Student: The target is a VanZ-like domain-containing protein from an unclassified Alkalinema. Its site is a largely hydrophobic helical surface with adjoining loops.

Target sequence: MFSSRQSWYVVGVAYGLTFGLILYLAYQGLLPTYLTQNDKLAHFVLYGLMTFVGQRVTNDRCIRLGRLRMPLFPIGFFLFTTIEEACQGLSPNRSLDAGDLVMSYLGIVAGFWLDRWLRRQQR

Starting minibinder, 72 residues: DEMKRIMIIEFFKGQIKFYEKLEKHFEEEVKKAGDKGEKEKLKKVLKLVKILLKIQKKLFKLALEILKEEEQ

Co-folded model of the target and the binder:
């Protein structure tokens, strides 16, 4: 029996708005230097936190592909991330950067593992 | 549980600090802008940041109310 997830939904909305604002500012070329000076770390933290929140909102929901159990939110967010990176090539204020993509993927993995680790610590 | 409450409170504290720092940044950028067009664009961005900060504070209060009900 699980606790209500309503508080995590509120967190998800709050962080979704922040993530959207950051993307908007990035496409406008208006991100402050204190956010861009550690761009690789920023990608890791942003995508890691989003994945962690997504895991809480979906309560570690998985889909089955044959014998494999695949976590729903991390896989969906991975696809979104790949598509969004491809779309950056269409913007004059953004460019494709494989390092940023790699850090984003590492963030997704880290956020997922943090959620899994915390679930194993709770009995 | 207590861990959940702590995580959500710290999340919103961090969110609010992020928006407050961003608000200060754009307040300074508006002051520095010499071009009238750039200044108007930055004022619109600042307004958006202020609106989102207010929304974050309201969401924080809502999250605390929900947590209180979940603990009962």
């Amino acid at each position: 029996m699980f606790s209500s997830r309503q508080s995590w939904y509120v967190v998800g909305v709050a962080y979704g708005l922040t993530f959207g604002l950051i993307l908007y500012l990035a496409y406008q070329g208006l991100l402050p230097t204190y956010l861009t000076q550690n761009d690789k770390l920023a990608h890791f933290v942003l995508y890691g936190l989003m994945t962690f929140v997504g895991q809480r909102v979906t309560n570690d929901r998985c889909i089955r592909l044959g014998r494999l159990r695949m976590p729903l939110f991390p896989i969906g967010f991975f696809l979104f991330t790949t598509i969004e990176e491809a779309c950056q090539g269409l913007s004059p204020n953004r460019s494709l950067d494989a390092g940023d993509l790699v850090m984003s993927y590492l963030g997704i993995v880290a956020g997922f593992w943090l959620d899994r680790w915390l679930r194993r610590q709770q009995r | 549980d207590e861990m959940k409450r702590i995580m959500i409170i710290e999340f919103f504290k961090g969110q609010i600090k992020f928006y407050e720092k961003l608000e200060k940044h754009f307040e300074e950028e508006v002051k520095k802008a010499g071009d009238k067009g750039e200044k108007e664009k930055l004022k619109k961005v600042l307004k958006l940041v202020k609106i989102l900060l207010k929304i974050q504070k309201k969401l924080f209060k809502l999250a605390l109310e929900i947590l209180k009900e979940e603990e009962q």

Tutor: Every structure and outcome we discuss is a computed view of the interface, not a laboratory measurement.

Student: True or false: Ile66Asp/Glu70Tyr would boost the binder's affinity.

Tutor: False; predicted affinity goes down. Ile66 rests against target Gln6 and Ser7, which aspartate only grazes. Position 70 trades target Ser4 for Phe2, and binder Lys4 loses its hydrogen bond to target Ser7. The start remains the running best.

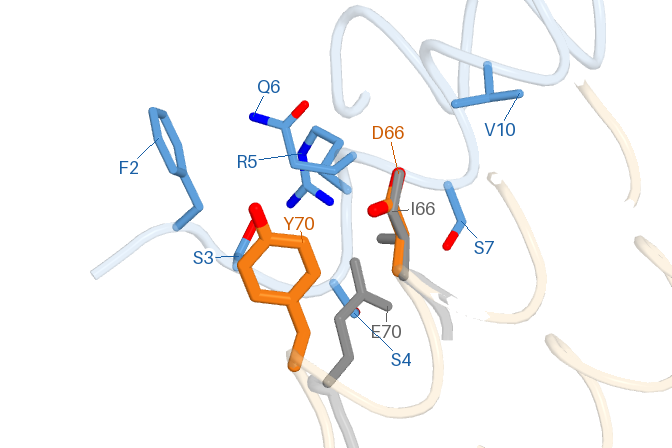
Ile66Asp/Glu70Tyr near target Phe2, Ser4, Gln6 and Ser7, with old side chains gray, new ones orange and target residues blue. Dashes in these pictures mark polar contacts in a single prediction; the description keeps to bonds found in a majority of the models.

Student: Assuming Ile8Ser/Phe11Leu/Gln15Asn were built, would it beat the running best?

Tutor: Probably not; it is predicted to fall short. Serine keeps Ile8's contact with target Trp8 but loses Ser7 and Val11. Leucine shifts toward target Trp8, and the shorter asparagine misses target Ala14's backbone. Binder Lys4 also disengages, so several losses may contribute.

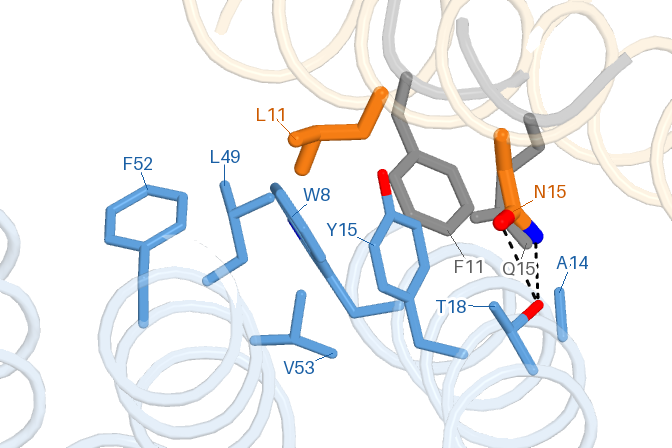
Phe11Leu/Gln15Asn with target Trp8, Ala14, Tyr15 and Thr18.

Student: Is binding lower or higher after Ile8Leu/Phe11Val/Leu22Ile?

Tutor: Lower, as modelled. Phe11 spans target Val11, Ala14, Tyr15 and Leu49, a patch the small valine hardly reaches. That plausibly costs hydrophobic burial, though positions 8 and 22 also lose target Ser7 and Leu25, respectively.

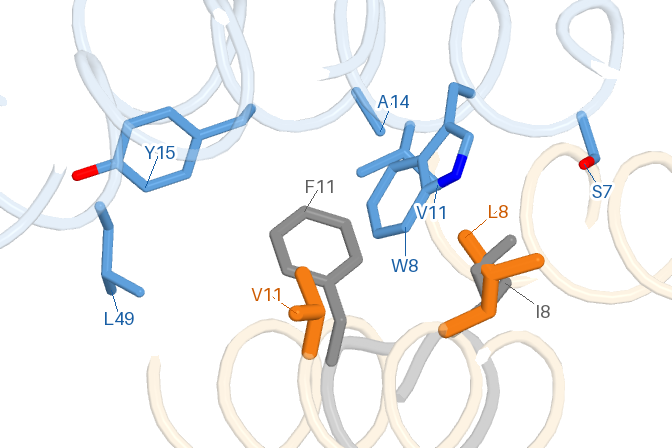
Ile8Leu/Phe11Val with target Trp8, Val11, Tyr15 and Leu49.

Student: Can Gln15Glu/Ile66Val be regarded as beneficial?

Tutor: No, it is predicted to be inconsequential. Glutamate keeps the hydrogen bond to target Thr18 but, lacking glutamine's donor, loses the one to Ala14's backbone. Valine preserves contact with target Gln6 and Ser7, whose backbones now bond with binder Glu70.

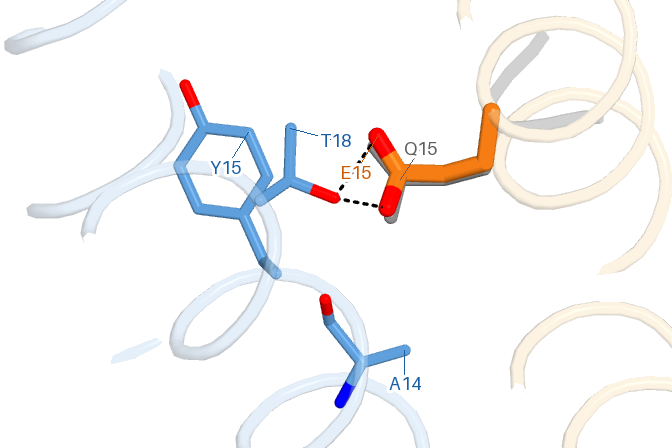
Gln15Glu beside target Ala14, Tyr15 and Thr18.

Student: Does Val45Ser/Ala63Ser hurt binding?

Tutor: No, computed binding is essentially unchanged. Position 45 only skims the target either way, and Ser63 meets target Val10 as alanine does. Binder Lys41 picks up target Gln28 and Leu30 without evident benefit.

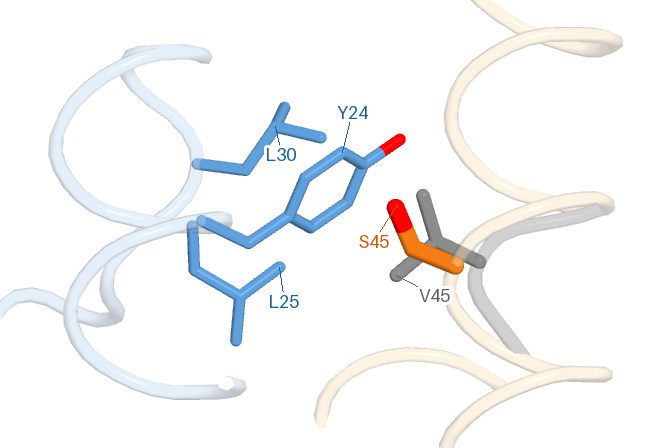
Val45Ser near target Tyr24, Leu25 and Leu30.

Student: True or false: Phe11Leu/Glu70Leu would raise affinity.

Tutor: False; expected affinity stays level. Leu11 gives up target Val11, Ala14 and Leu49, but gains Trp8 and hydrogen-bonds through its own backbone to target Tyr15, perhaps an even trade. Leu70 keeps target Ser4 and adds Ser3.

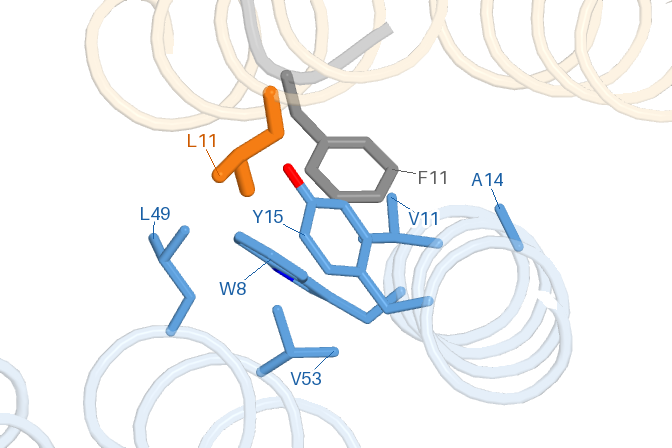
Phe11Leu among target Trp8, Val11, Tyr15 and Leu49.

Student: If built, would Met3Asp/Ile8Thr/Phe18Tyr outdo the running best?

Tutor: Probably not; it falls short in the prediction. Phe18 nestles against target Thr18, Ile22 and Leu35, whereas tyrosine finds no lasting contact, perhaps because its hydroxyl suits that greasy patch poorly. Thr8 also loses most of isoleucine's contacts, and Asp3 loses methionine's faint ones.

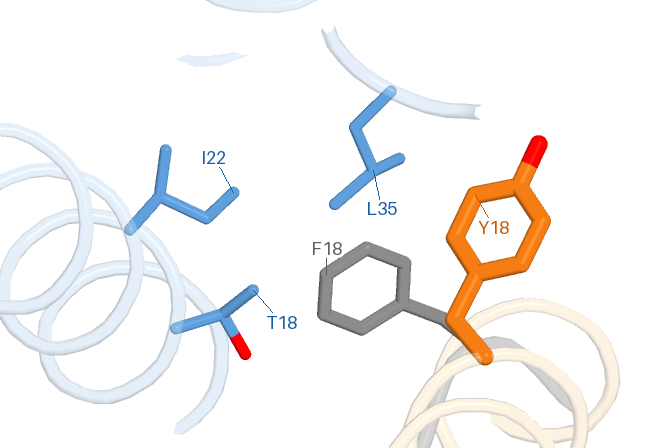
Phe18Tyr with target Thr18, Ile22 and Leu35.

Student: Is binding lower or higher with Met7His/Phe18His/Tyr19Phe?

Tutor: Predicted binding is lower. His7 loses methionine's hold on target Trp8 and Phe52, His18 only brushes the target, and Phe19 cannot hydrogen-bond to target Thr18. The histidines may be too polar for these surfaces.

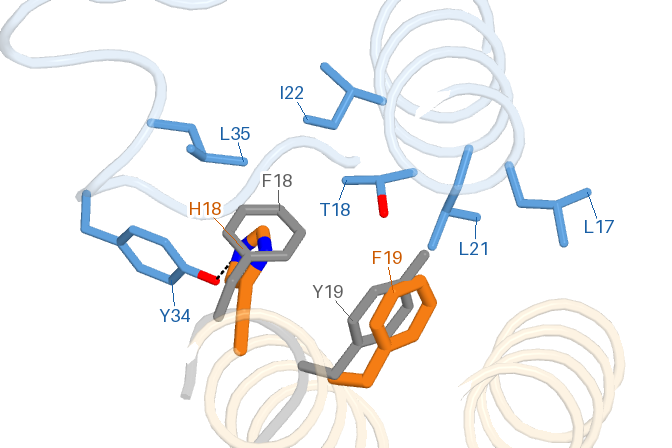
Phe18His/Tyr19Phe near target Thr18, Leu21, Ile22 and Leu35.

Student: Can Phe11Leu/Phe26Tyr be considered beneficial?

Tutor: Yes, it is predicted to help and becomes the running best. Leu11 again engages target Trp8 and Tyr15. Tyr26 keeps the ring against target Leu25 and adds a hydrogen bond to Leu30's backbone, in a loop. Neither substitution appears alone, so the credit goes to the pair.

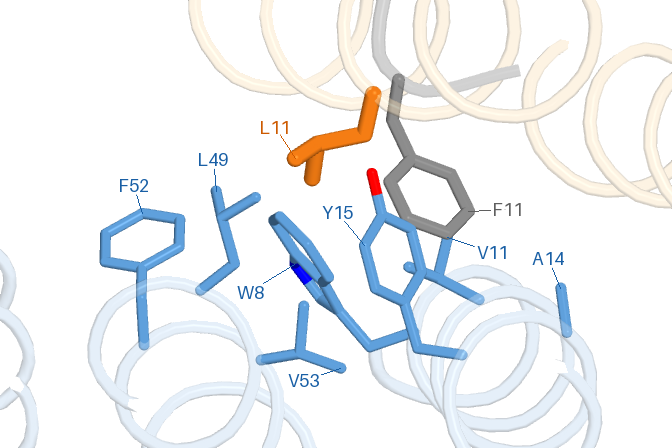
Phe11Leu with target Trp8, Tyr15 and Phe52.

Student: On that new background, does Ile8Leu/Gln15Ala/Phe18Ile hurt?

Tutor: Yes, it hurts modelled binding. Alanine forfeits glutamine's hydrogen bonds to target Ala14 and Thr18, and Leu8 loses target Ser7. Ile18 holds none of the ring's contacts, suggesting that shape matters there as well as hydrophobicity.

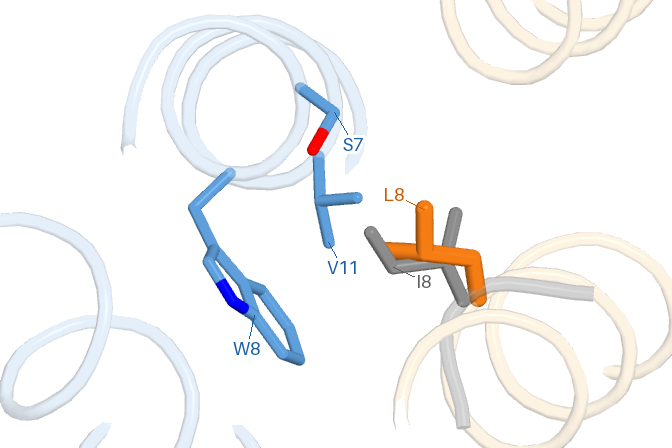
Ile8Leu beside target Ser7, Trp8 and Val11.

Student: True or false: Asp1Ser/Gln15Glu/Ile66Val would boost affinity.

Tutor: True, predicted affinity goes up, and all three substitutions carry forward. Glu15 keeps target Tyr15 and Thr18 but loses the Ala14 bond, Val66 retains isoleucine's partners, and binder Met3 gains target Gln122. Position 1 has no stable contact before or after, and the other two were neutral together earlier, so the contacts don't readily explain the gain.

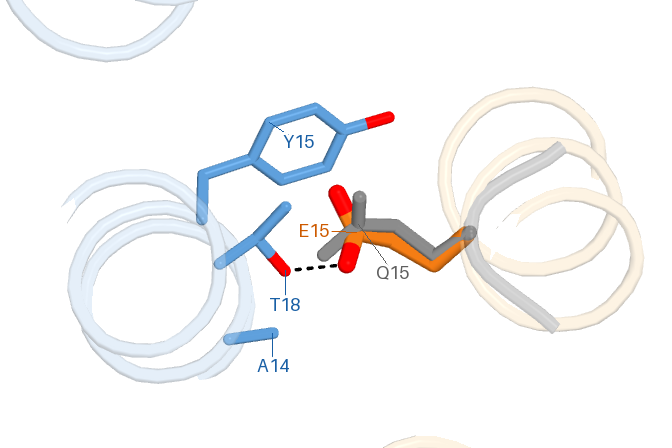
Gln15Glu with target Ala14, Tyr15 and Thr18.

Student: Would a Phe18Glu/Tyr26Asp variant beat this running best?

Tutor: Probably not; it is predicted to fall far short. No reliable bound arrangement emerges, so there are no new contacts to read. Presumably, replacing rings with carboxylates beside target Ile22, Leu35 and Leu30 sacrifices packing and makes burial costly.

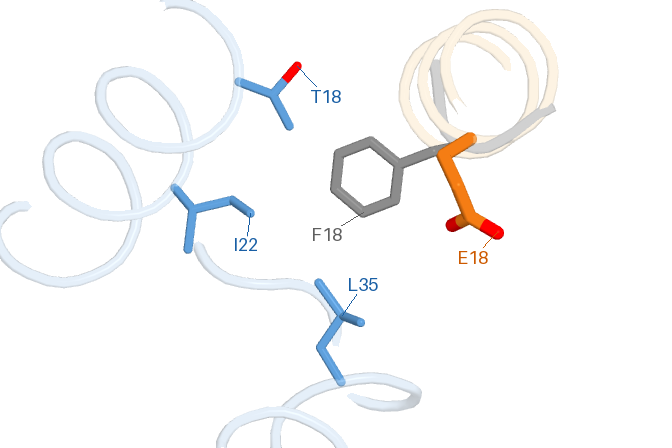
Phe18Glu laid onto the earlier design's pose, near target Thr18, Ile22 and Leu35.

Student: Is binding lower or higher after Tyr26Phe/Leu67Gln?

Tutor: Neither; it is computed to be essentially the same. Phe26 swaps the backbone hydrogen bond for nonpolar contact with target Leu25 and Leu30, while Gln67 loosens from target Ser7. This round suggests the tyrosine hydroxyl is dispensable.

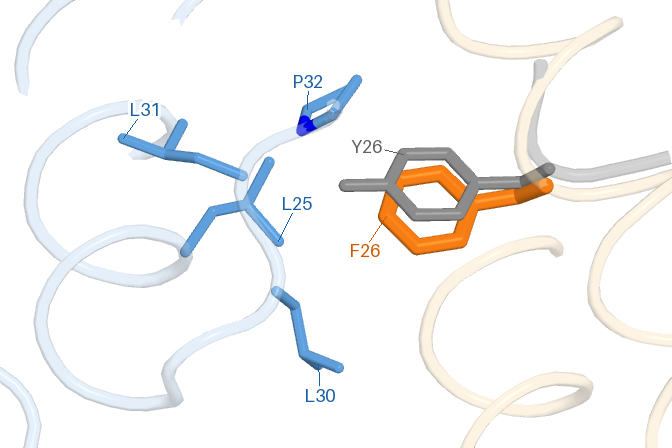
Tyr26Phe near target Leu25, Leu30 and Pro32.

Student: Can Leu11Ile/Val45Ala be regarded as beneficial?

Tutor: No, it is predicted to be detrimental. Ile11 keeps target Trp8 and Tyr15 and adds Val11, but its backbone no longer bonds to Tyr15. Branching near the backbone may fit poorly. Position 45 stays marginal, though its effect can't be separated.

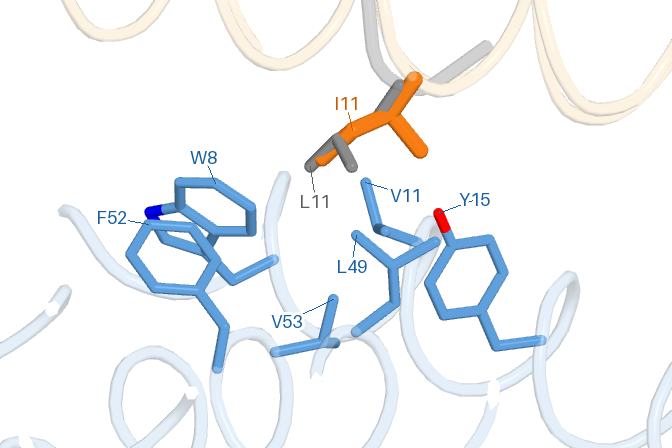
Leu11Ile among target Trp8, Val11 and Tyr15.

Student: Does Phe12Ala/Val45Leu/Leu67Arg hurt binding?

Tutor: Yes, predicted binding suffers. Ala12 abandons the ring's contacts with target Val10, Val11 and Ala14, and Arg67 leaves target Ser7. Leu45 now reaches target Leu25 and Leu30, but binder Leu48 loses target Leu21 and Tyr24. The lost packing apparently outweighs the gains.

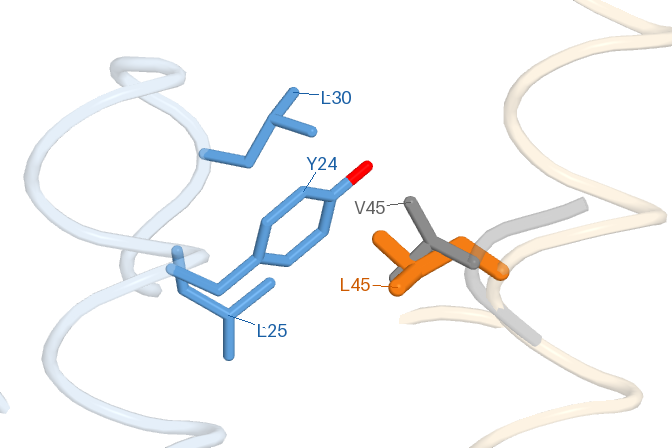
Val45Leu beside target Tyr24, Leu25 and Leu30.

Student: True or false: Glu15Gln/Tyr19Phe/Leu42Ile would increase affinity.

Tutor: False; modelled affinity stays level. Gln15 regains the bond to target Ala14's backbone, while Phe19 loses its bond to target Thr18 yet still lies against Thr18 and Leu21. These may cancel. Position 42 loses only a glancing touch on target Leu30.

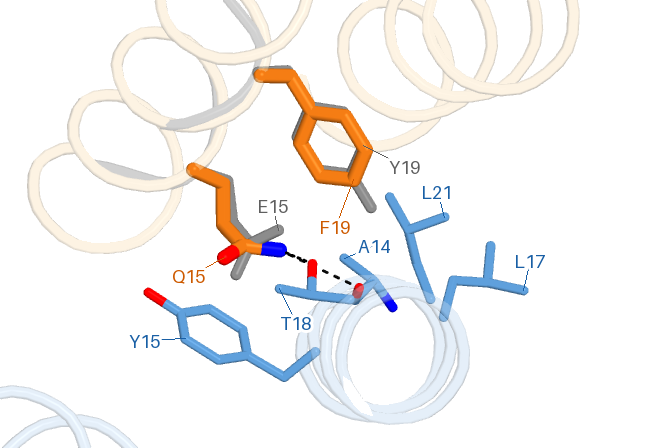
Glu15Gln/Tyr19Phe with target Ala14, Thr18 and Leu21.

Student: Assuming Leu22His/Leu59Ala/Glu70Asp were built, would it beat the running best?

Tutor: Probably not; expected binding is far weaker, and the binder sits differently. Position 22 moves from target Pro32 to Leu35, and position 59 from target Val10 and Ala14 to Tyr15. Asp70 forms a salt bridge with target Arg56 instead of engaging Ser4, Gln6 and Ser7. With the whole pose changed, no single substitution can be blamed.

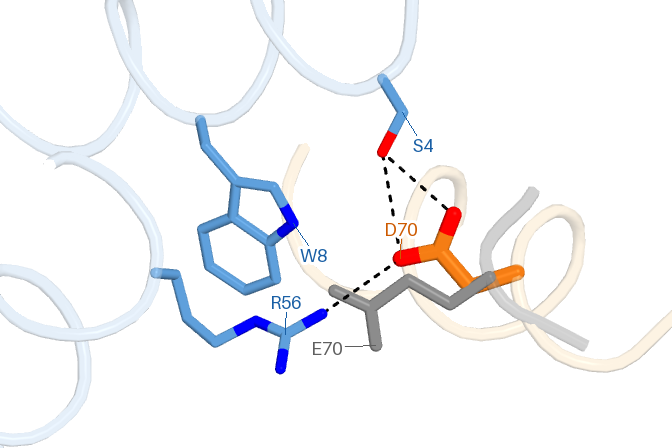
Glu70Asp with target Ser4, Trp8 and Arg56, the old binder laid onto the new pose.

Student: Which design is best overall?

Tutor: The one carrying Asp1Ser/Phe11Leu/Gln15Glu/Phe26Tyr/Ile66Val. It is predicted to bind far better than the start, with a confidently modelled interface.

Its sequence: SEMKRIMIIELFKGEIKFYEKLEKHYEEEVKKAGDKGEKEKLKKVLKLVKILLKIQKKLFKLALEVLKEEEQ

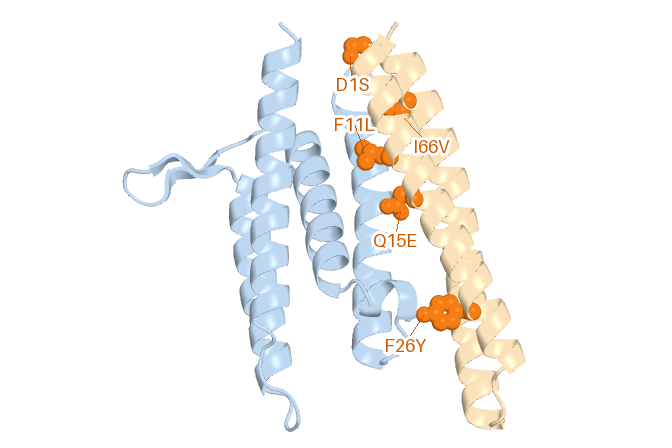
The final complex, target pale blue and binder pale orange, with side chains that differ from the start as orange spheres.

Student: What does this target want from a binder?

Tutor: Substitutions come in groups, so each preference is an inference. The predictions favor a hydrophobic face on the binder's first helix: Met7 and Ile8 against target Trp8, Leu11 against target Trp8 and Tyr15, Phe12 over target Val10 and Val11, and Phe18 against target Ile22 and Leu35. They favor glutamate or glutamine at binder position 15 to hydrogen-bond with target Thr18, and accept tyrosine or phenylalanine at 19 and 26. On the second helix, they favor keeping Leu59 against target Val10, with valine or isoleucine at 66.

They disfavor small polar residues at binder position 8, valine or isoleucine at 11, shortened side chains at 12 or 15, and aspartate at 26 or 66. Phe18 looks especially worth keeping, since every variant that replaces it is predicted to bind worse.